The target was the addiction module toxin RelE: MVTEWSIETYETSGGSKPVDEFIQKQQPKTIAKIIHHNILLRQYGNRLGMPHAKNLGSGLFELRIRGKEEIRIFYCFKQKTVFLLHAFKKQTRKTPQRELEVALKRIEELLT

The starting design was a 74-residue minibinder: MNRLVRFFEYEFGGPDADEVLRFLRELAERASEDPELSEALRALARAMATNSPEAYEAFIRYLEEDDEEEEEEE

Predicted starting complex, target first:
């Protein structure tokens, strides 16, 4: 398996990794689907598109894990690294603004 | 120690390959009440351990067959 990209997850100033914590709480099938999508993301990086990933603009991307449970993981790129910023269960058709605000704040922290 | 973080950060076959395989075996055991999922997770472990494209493709087909067609756009 050939990979071009590294994946890292956002780490708070206190040392916790919220995306990792979120993933660990999911059911085994959901974790397996997340693993699959992360493999795709490592392979394709910024070339990964619908239905697996969506470009939200301003450097923000959305990884789309579909199925019985709908999971979204916001991510961005810094050099050859993909940073997973925020993960949540999508329970409505529209993504709540608070989820976007979390990811946007974390992008700003990474870029400054 | 966060085994999932290591799995995603260090590539397959990296310095903690045994830890990755251990994590996948534990996940398959957590899925023991769903034999199809447990087998899919073991197939993923085989794909990683043997660099086998066939085993990886079997795992992917299982996951994609579980996905529904209906997708919400927003």
């Amino acid at each position: 398996m050939v990979t071009e990209w590294s994946i890292e997850t956002y780490e708070t100033s206190g040392g916790s990794k919220p995306v990792d914590e979120f993933i660990q709480k999911q059911q085994p099938k959901t974790i397996a689907k997340i693993i699959h999508h992360n493999i795709l993301l490592r392979q394709y990086g910024n070339r990964l598109g619908m239905p697996h990933a969506k470009n939200l603009g301003s450097g923000l991307f959305e990884l789309r894990i579909r199925g019985k449970e709908e999971i979204r993981i916001f991510y961005c790129f810094k050099q050859k690294t993909v940073f997973l910023l925020h993960a949540f269960k999508k329970q409505t058709r529209k993504t709540p603004q608070r989820e976007l605000e979390v990811a946007l704040k974390r992008i700003e922290e990474l870029l400054t | 120690m966060n085994r999932l973080v290591r799995f995603f950060e260090y590539e397959f076959g990296g310095p903690d390959a045994d830890e990755v395989l251990r994590f996948l075996r534990e996940l398959a055991e957590r899925a023991s009440e769903d034999p199809e999922l447990s087998e899919a997770l073991r197939a993923l472990a085989r794909a990683m351990a043997t660099n086998s494209p066939e085993a990886y493709e079997a795992f992917i087909r299982y996951l994609e067959e579980d996905d529904e067609e209906e997708e919400e756009e927003e």

The site on RelE centered on a helical stretch from Asp20 to Arg42, beside a strand carrying Ile7 and Thr9. It mixed nonpolar residues, including Ile23, Pro28, Ile31, Ala32, Ile35 and Ile39, with polar and charged ones such as Asp20, Gln24, Lys29, Lys33, His36 and Arg42. All structures and binding changes described here were predicted by computation, and none was measured in the laboratory. Each variant was made from the best design so far, called the reference, and compared with it.

## Variant 1: L27F, E71Q

The starting binder could not be placed reliably on RelE, so Leu27 in its helix 2 and Glu71 in its helix 4 had no assignable partners. The calculation disfavored swapping them for phenylalanine and glutamine. Placement remained uncertain, leaving no contacts to explain the result.

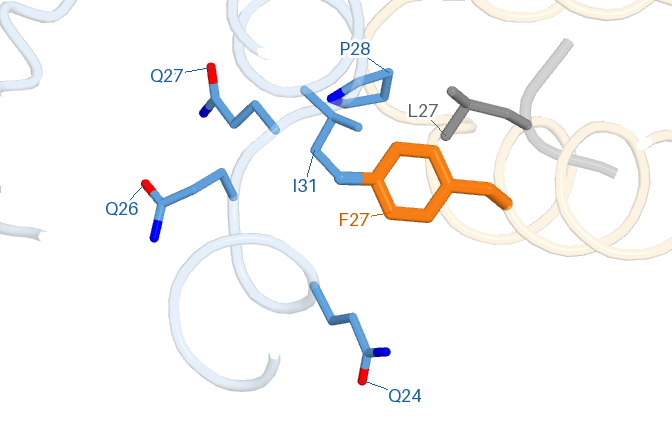
L27F is shown near target Pro28 and Ile31, with the old side chain gray, the new one orange and target residues blue. These views use one predicted model apiece and draw its polar contacts as dashes; some don't hold up in repeat predictions, and the text doesn't count them.

## Variant 2: L4M, N51R, L63F

These swaps altered the binder's helix 1, a loop and helix 4, again at positions without known partners. The combination was disfavored. It too lacked a dependable pose, and the three effects could not be separated.

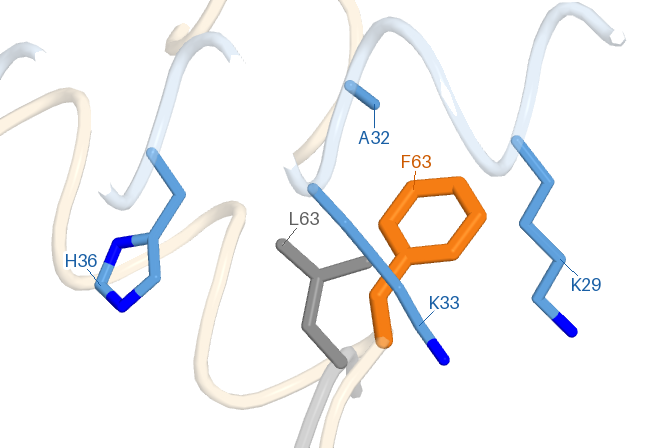
L63F is shown with target Lys29, Ala32, Lys33 and His36.

## Variant 3: D66A

Binder Asp66, in helix 4 and with no defined contacts, was trimmed to alanine. The calculation favored this swap, and the variant became the reference.

The binder now had a defined pose, with its Leu27 against target Pro28 and Ile31, although Ala66 itself made no consistent contact. The benefit may have been indirect: alanine suits a helix better than aspartate, and the swap removed one charge from a crowded acidic stretch.

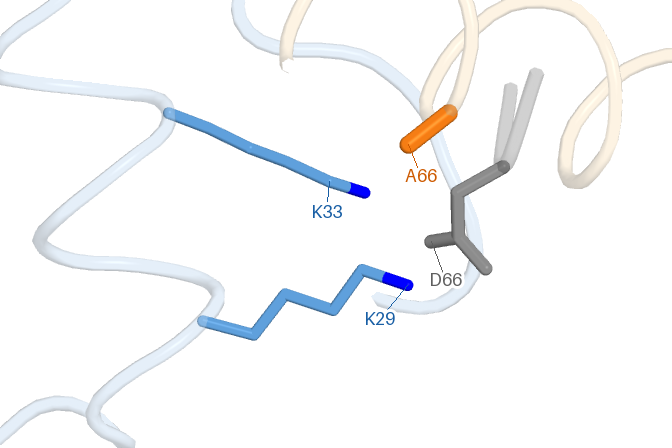
D66A is shown near target Lys29 and Lys33.

## Variant 4: Y10F, L27I, R30M

Binder Tyr10 had a backbone hydrogen bond to target Arg42. In helix 2, Leu27 lay against target Pro28 and Ile31, while Arg30 touched Pro28 and bonded to the backbone of target Gln26. Replacing all three was disfavored, and the pose became uncertain again. Methionine cannot reproduce arginine's side-chain hydrogen bond, and β-branched isoleucine is less suited to a helix than leucine, so either may have contributed.

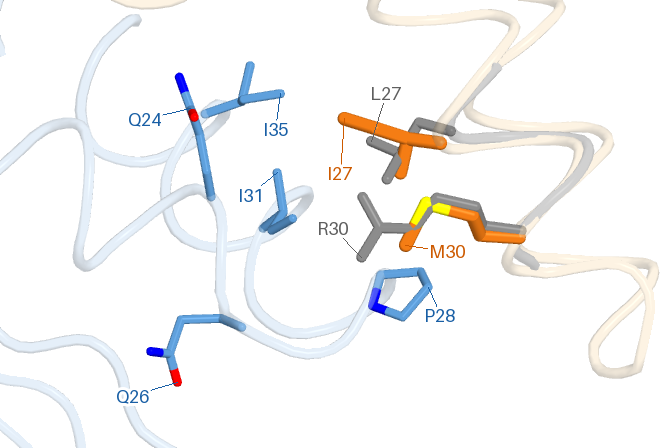
L27I and R30M are shown with target Gln26, Pro28 and Ile31.

## Variant 5: M1Q, L4M, F23Y

Binder Met1 had no regular partner, Leu4 rested on target Ile23 and Gln24, and Phe23 grazed target Ile31 and Ile35. This set was favored by the calculation, and all three swaps were carried forward.

Binder Gln1 gained a backbone hydrogen bond to target Gln24, and Val5 gained one to target Asp20. Met4 lay against target Asp20 and Ile23, while Tyr23 remained peripheral. The start of helix 1 appeared better seated, though no single swap could be credited.

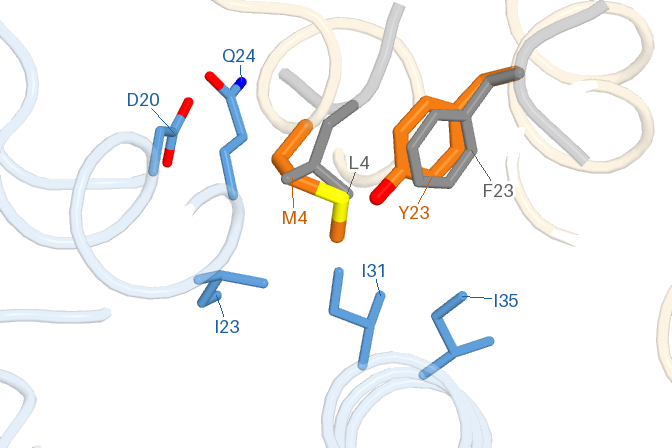
L4M and F23Y are shown with target Asp20, Ile23, Gln24, Ile31 and Ile35.

## Variant 6: F8M, E9D, F12Y, L44P

Binder Phe8 contacted target Ile7, Thr9, Ile23, Asn38 and Leu84. Glu9 formed a salt bridge with target Lys17, Phe12 touched target Met1, and Leu44 brushed target Ile35 and Ile39. The calculation strongly disfavored the four swaps, and no reliable pose remained. Proline lacks the amide hydrogen needed within a helix and may have disrupted helix 3. Loss of the well-surrounded Phe8 ring was another plausible cause.

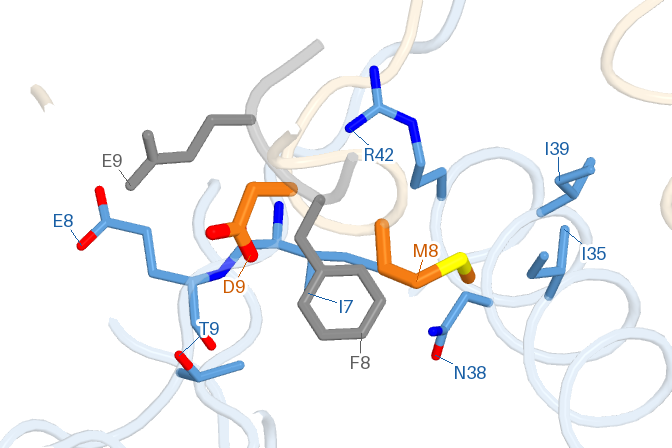
F8M and E9D are overlaid on the reference pose near target Ile7, Thr9, Asn38 and Arg42.

## Variant 7: V5S, L37V, I60V, E69A

Binder Val5 lay against target Lys17 and Asp20, Leu37 against target Pro28 and Lys29, and Ile60 against target His36. Glu69 had no lasting contact. The variant was favored and became the reference, with all four swaps retained.

Ser5 kept the backbone bond to target Asp20 and added another hydrogen bond to it, suggesting that a hydroxyl suited this charged neighbor. Both new valines kept their predecessors' partners, and Ala69 stayed free. Elsewhere, binder Leu44 settled on target Ile35, Leu63 reached target Lys33, and Ala66 gained a backbone bond to target Lys29. The links from binder Tyr10 to target Arg42 and from binder Tyr56 to target Met1 were lost.

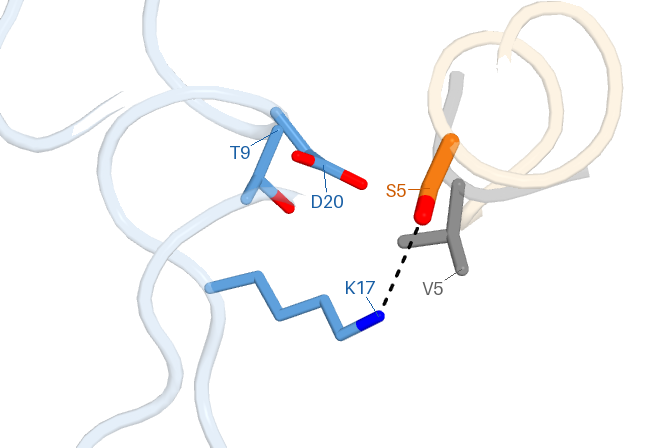
V5S is shown with target Thr9, Lys17 and Asp20.

## Variant 8: F7L, A31Y

Binder Phe7 covered target Ile35, and Ala31 in helix 2 sat against target Pro28. Shrinking the first while enlarging the second was strongly disfavored. The binder could no longer be placed with confidence, perhaps because tyrosine crowded Pro28 or because leucine covered Ile35 less well.

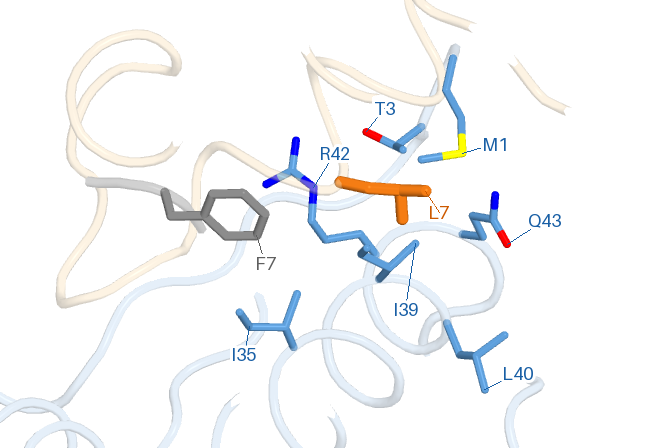
F7L is overlaid on the reference pose near target Ile35, Ile39 and Arg42.

## Variant 9: S5V, Y23F, V37L

Three binder positions reverted to their starting residues. Ser5 had bonded to target Asp20, Tyr23 had grazed target Ile31, and Val37 had touched target Pro28 and Lys29. The calculation disfavored the reversion.

In a shifted pose, Val5 only brushed target Lys17 and Asp20, Phe23 remained marginal, and Leu37 kept the same partners. Binder Leu44 and Ala66 lost their recently gained contacts. Loss of the hydrogen bonds to Asp20 was a likely contributor.

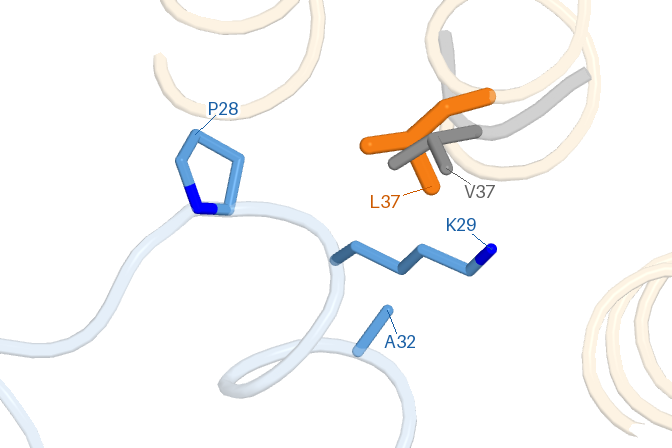
V37L is shown with target Pro28, Lys29 and Ala32.

## Variant 10: F8V, A66T

Binder Phe8 touched target Ile7 and Asn38 and had a backbone bond to target Arg42, while Ala66 had one to target Lys29. This pair of swaps was heavily disfavored. Val8 made no persistent contact, and Thr66 touched Lys29 without the hydrogen bond. Valine was probably too short to replace the ring, although threonine may have added to the penalty.

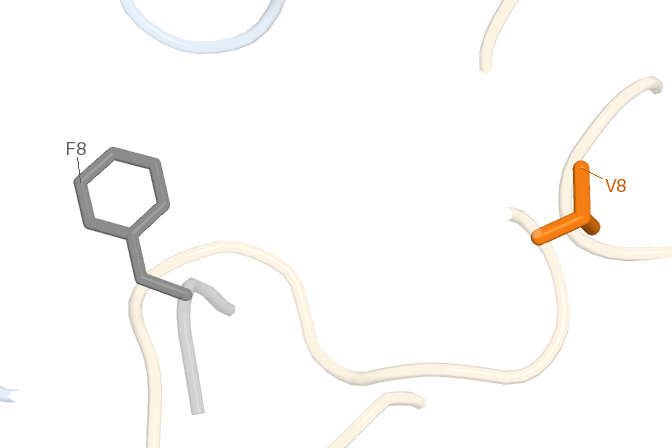
F8V is shown with the old binder overlaid on the new pose and no target residue close enough to draw.

## Variant 11: M4R, E9Q, F12L

Along binder helix 1, Met4 contacted target Ile23, Glu9 skimmed target Ile7, Lys17 and Arg42, and Phe12 touched target Met1. The calculation disfavored these swaps by a wide margin.

The pose moved. Arg4 only grazed target Lys17 and Leu12 had no partner, though Gln9 bonded to the backbone of target Ile7. A charged arginine may have been a poor match for the nonpolar target Ile23.

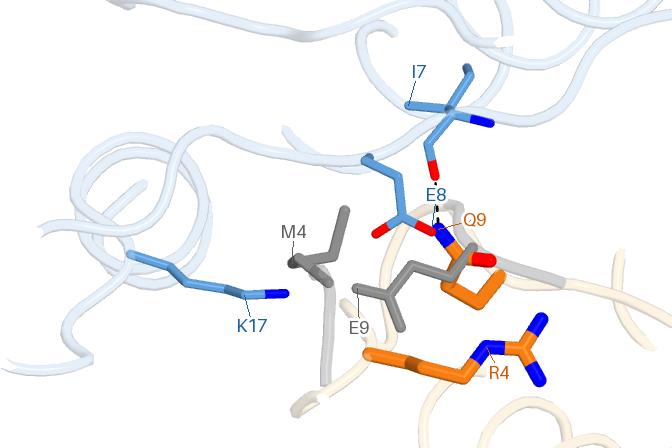
M4R and E9Q are shown near target Ile7, Glu8 and Lys17, with the old binder overlaid on the new pose.

## Variant 12: F59Q

Phe59 in binder helix 4 lay against target Ala32 and His36. Its swap to glutamine alone was strongly disfavored and left no dependable pose. The aromatic ring probably supplied a broad nonpolar surface over the small alanine and beside the histidine, which a flexible amide could not provide.

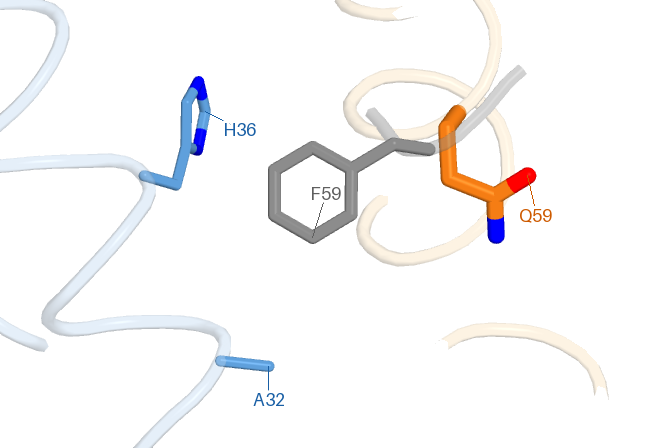
F59Q is overlaid on the reference pose beside target Ala32 and His36.

## Variant 13: E9D, L27K, R30A

Binder Glu9 had only light contacts, whereas Leu27 and Arg30 both met target Pro28, and Leu27 also met target Ile31. The variant was strongly disfavored, and its placement became uncertain. Putting a charge on this nonpolar patch while shortening a neighbor may have undone the packing of helix 2.

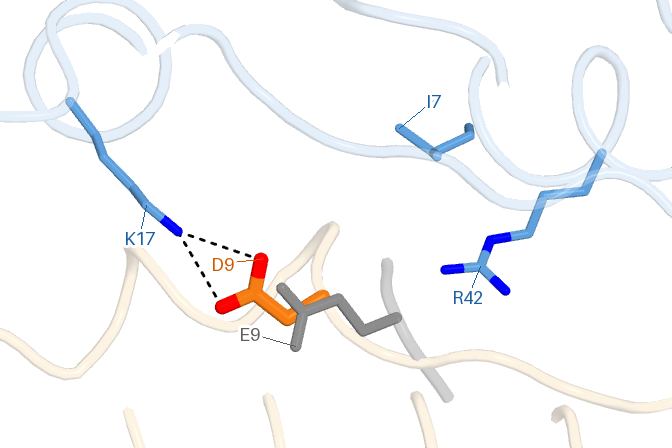
E9D is shown with target Ile7, Lys17 and Arg42.

## Variant 14: L24I, L27M

Both swaps kept binder helix 2 nonpolar, at Leu24, which brushed target Ile35, and at Leu27, which contacted target Pro28 and Ile31. The calculation strongly disfavored them. Ile24 lost the light contact and Met27 kept both partners, so the contacts did not explain so large a penalty.

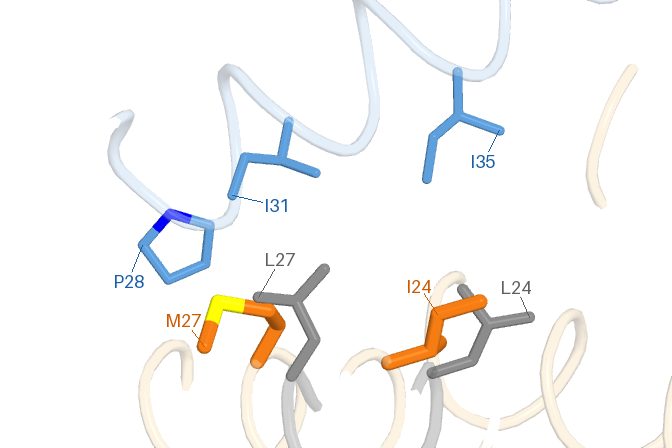
L27M and L24I are shown with target Pro28, Ile31 and Ile35.

## Variant 15: A66L

Binder Ala66, whose backbone bonded to target Lys29, was enlarged to leucine. This swap was disfavored. Like threonine before it, leucine rested against Lys29 without the hydrogen bond, suggesting that a small side chain let the lysine reach the backbone.

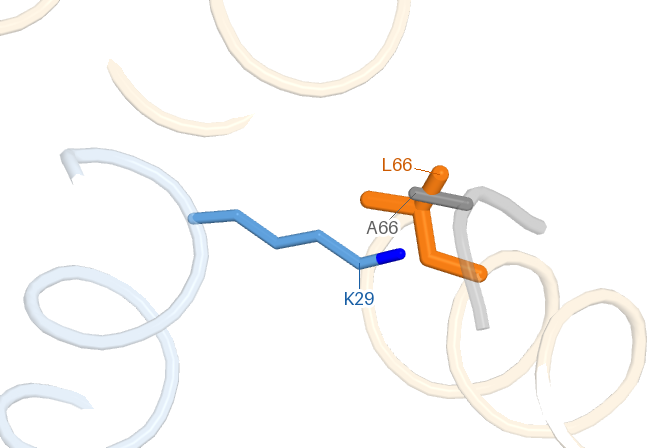
A66L is shown beside target Lys29.

## Variant 16: N2S, S5N, Y56L

Binder Asn2 lightly touched target Asp20 and Gln24, Ser5 bonded to Asp20, and Tyr56 in helix 4 covered target Ile39. Together the swaps were heavily disfavored, and no trustworthy pose emerged. Asparagine may have failed to match serine's bonding geometry, or leucine may have covered Ile39 less well than the ring.

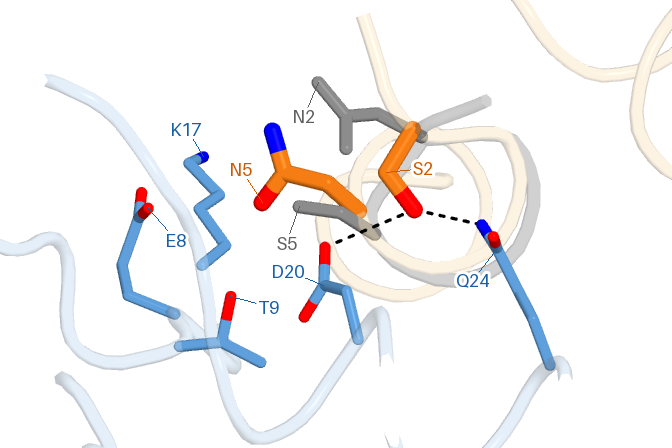
S5N and N2S are shown with target Lys17, Asp20 and Gln24.

## Variant 17: E9V, L63F, D67A

Binder Glu9 was peripheral, Leu63 lay on target Ala32 and Lys33, and Asp67 formed salt bridges with target Lys29 and Lys33. The calculation disfavored this combination.

The pose shifted, with Val9 grazing target Ile7 and Phe63 additionally reaching target His36. Ala67 had no partner, and binder Ala31, Leu44 and Ala66 lost contacts. Removing the salt bridges may have outweighed any benefit of the ring.

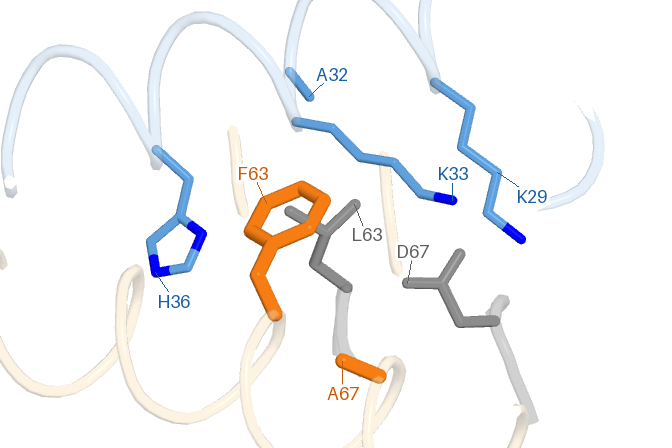
L63F and D67A are shown with target Lys29, Ala32, Lys33 and His36.

## Variant 18: F12N, E36L

Binder Phe12 touched only target Met1, and Glu36 in helix 3 had no regular partner. The calculation strongly favored the pair, and this variant became the reference.

Asn12 hydrogen-bonded to target Arg42 and the backbone of target Ile7. Binder Asn2 and Arg3 gained contacts with target Gln24, while Leu27 lost target Pro28. An amide can both donate and accept hydrogen bonds, which probably suited this polar spot. Leu36 made no steady contact, but an effect through the binder's fold could not be excluded.

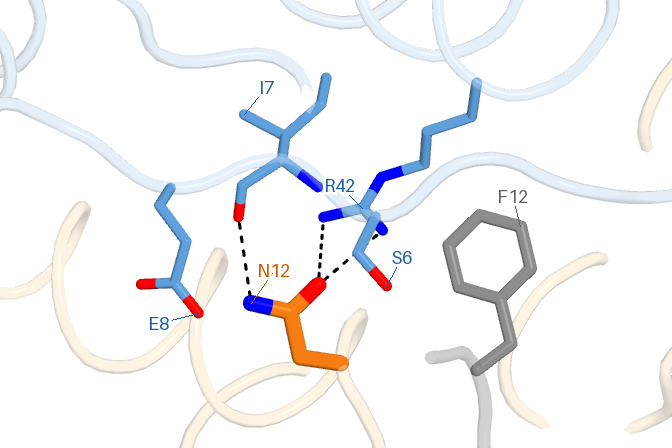
F12N is shown near target Ser6, Ile7, Glu8 and Arg42, with the old binder overlaid on the new pose.

## Variant 19: M4N

Binder Met4, now against target Asp20, Ile23 and Gln24, was swapped for asparagine. The change was disfavored by the calculation. Asn4 held none of these contacts, binder Asn2 lost its packing, and Arg3 lost its backbone bond to Gln24. As with arginine here, a polar side chain seemed unable to replace nonpolar packing on Ile23.

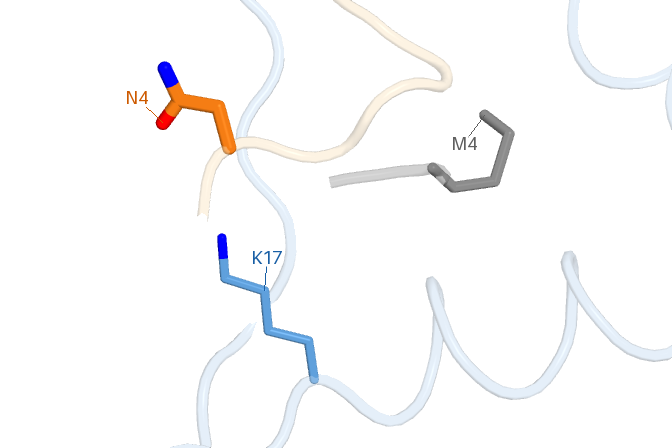
M4N is shown near target Lys17, with the old binder overlaid on the new pose.

## The final design and the target's preferences

Variant 18 was the best design overall, strongly favored over the start and with a confidently predicted interface. It carried M1Q, L4M, V5S, F12N, F23Y, E36L, L37V, I60V, D66A and E69A.

Its sequence was: QNRMSRFFEYENGGPDADEVLRYLRELAERASEDPLVSEALRALARAMATNSPEAYEAFVRYLEEADEAEEEEE

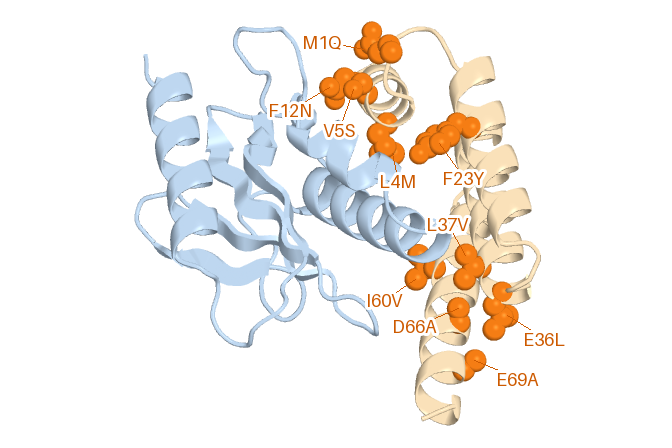
The final complex is shown with the target pale blue, the binder pale orange and side chains that differ from the start as orange spheres.

The predictions favored a nonpolar center. Binder Leu27 and Ala31 covered target Ile31 and Pro28, Phe7 and Leu44 met target Ile35, and Tyr56 met target Ile39. Binder Leu41, Phe59, Val60 and Leu63 lined target Ala32 and His36, while Phe8 reached target Ile7, Ile23 and Leu84. Single swaps gave the clearest support to an aromatic ring at binder position 59, a long nonpolar side chain at 4 and a small alanine at 66.

Around this center, the predictions favored matched polar groups: binder Ser5 for target Asp20, Asn12 for target Arg42 and the Ile7 backbone, and acidic Asp67 for target Lys29 and Lys33. These preferences were inferred from combined swaps and were less certain. Binder Glu11 and Glu70, never varied, added modelled salt bridges to target Arg42 and Lys29, respectively.

For predicted binding, the changes to avoid were polar residues at binder positions 4 and 59 and extra bulk at 66. Combined swaps also argued against shrinking Phe7 or Phe8, replacing Leu27, enlarging Ala31 or placing proline within helix 3.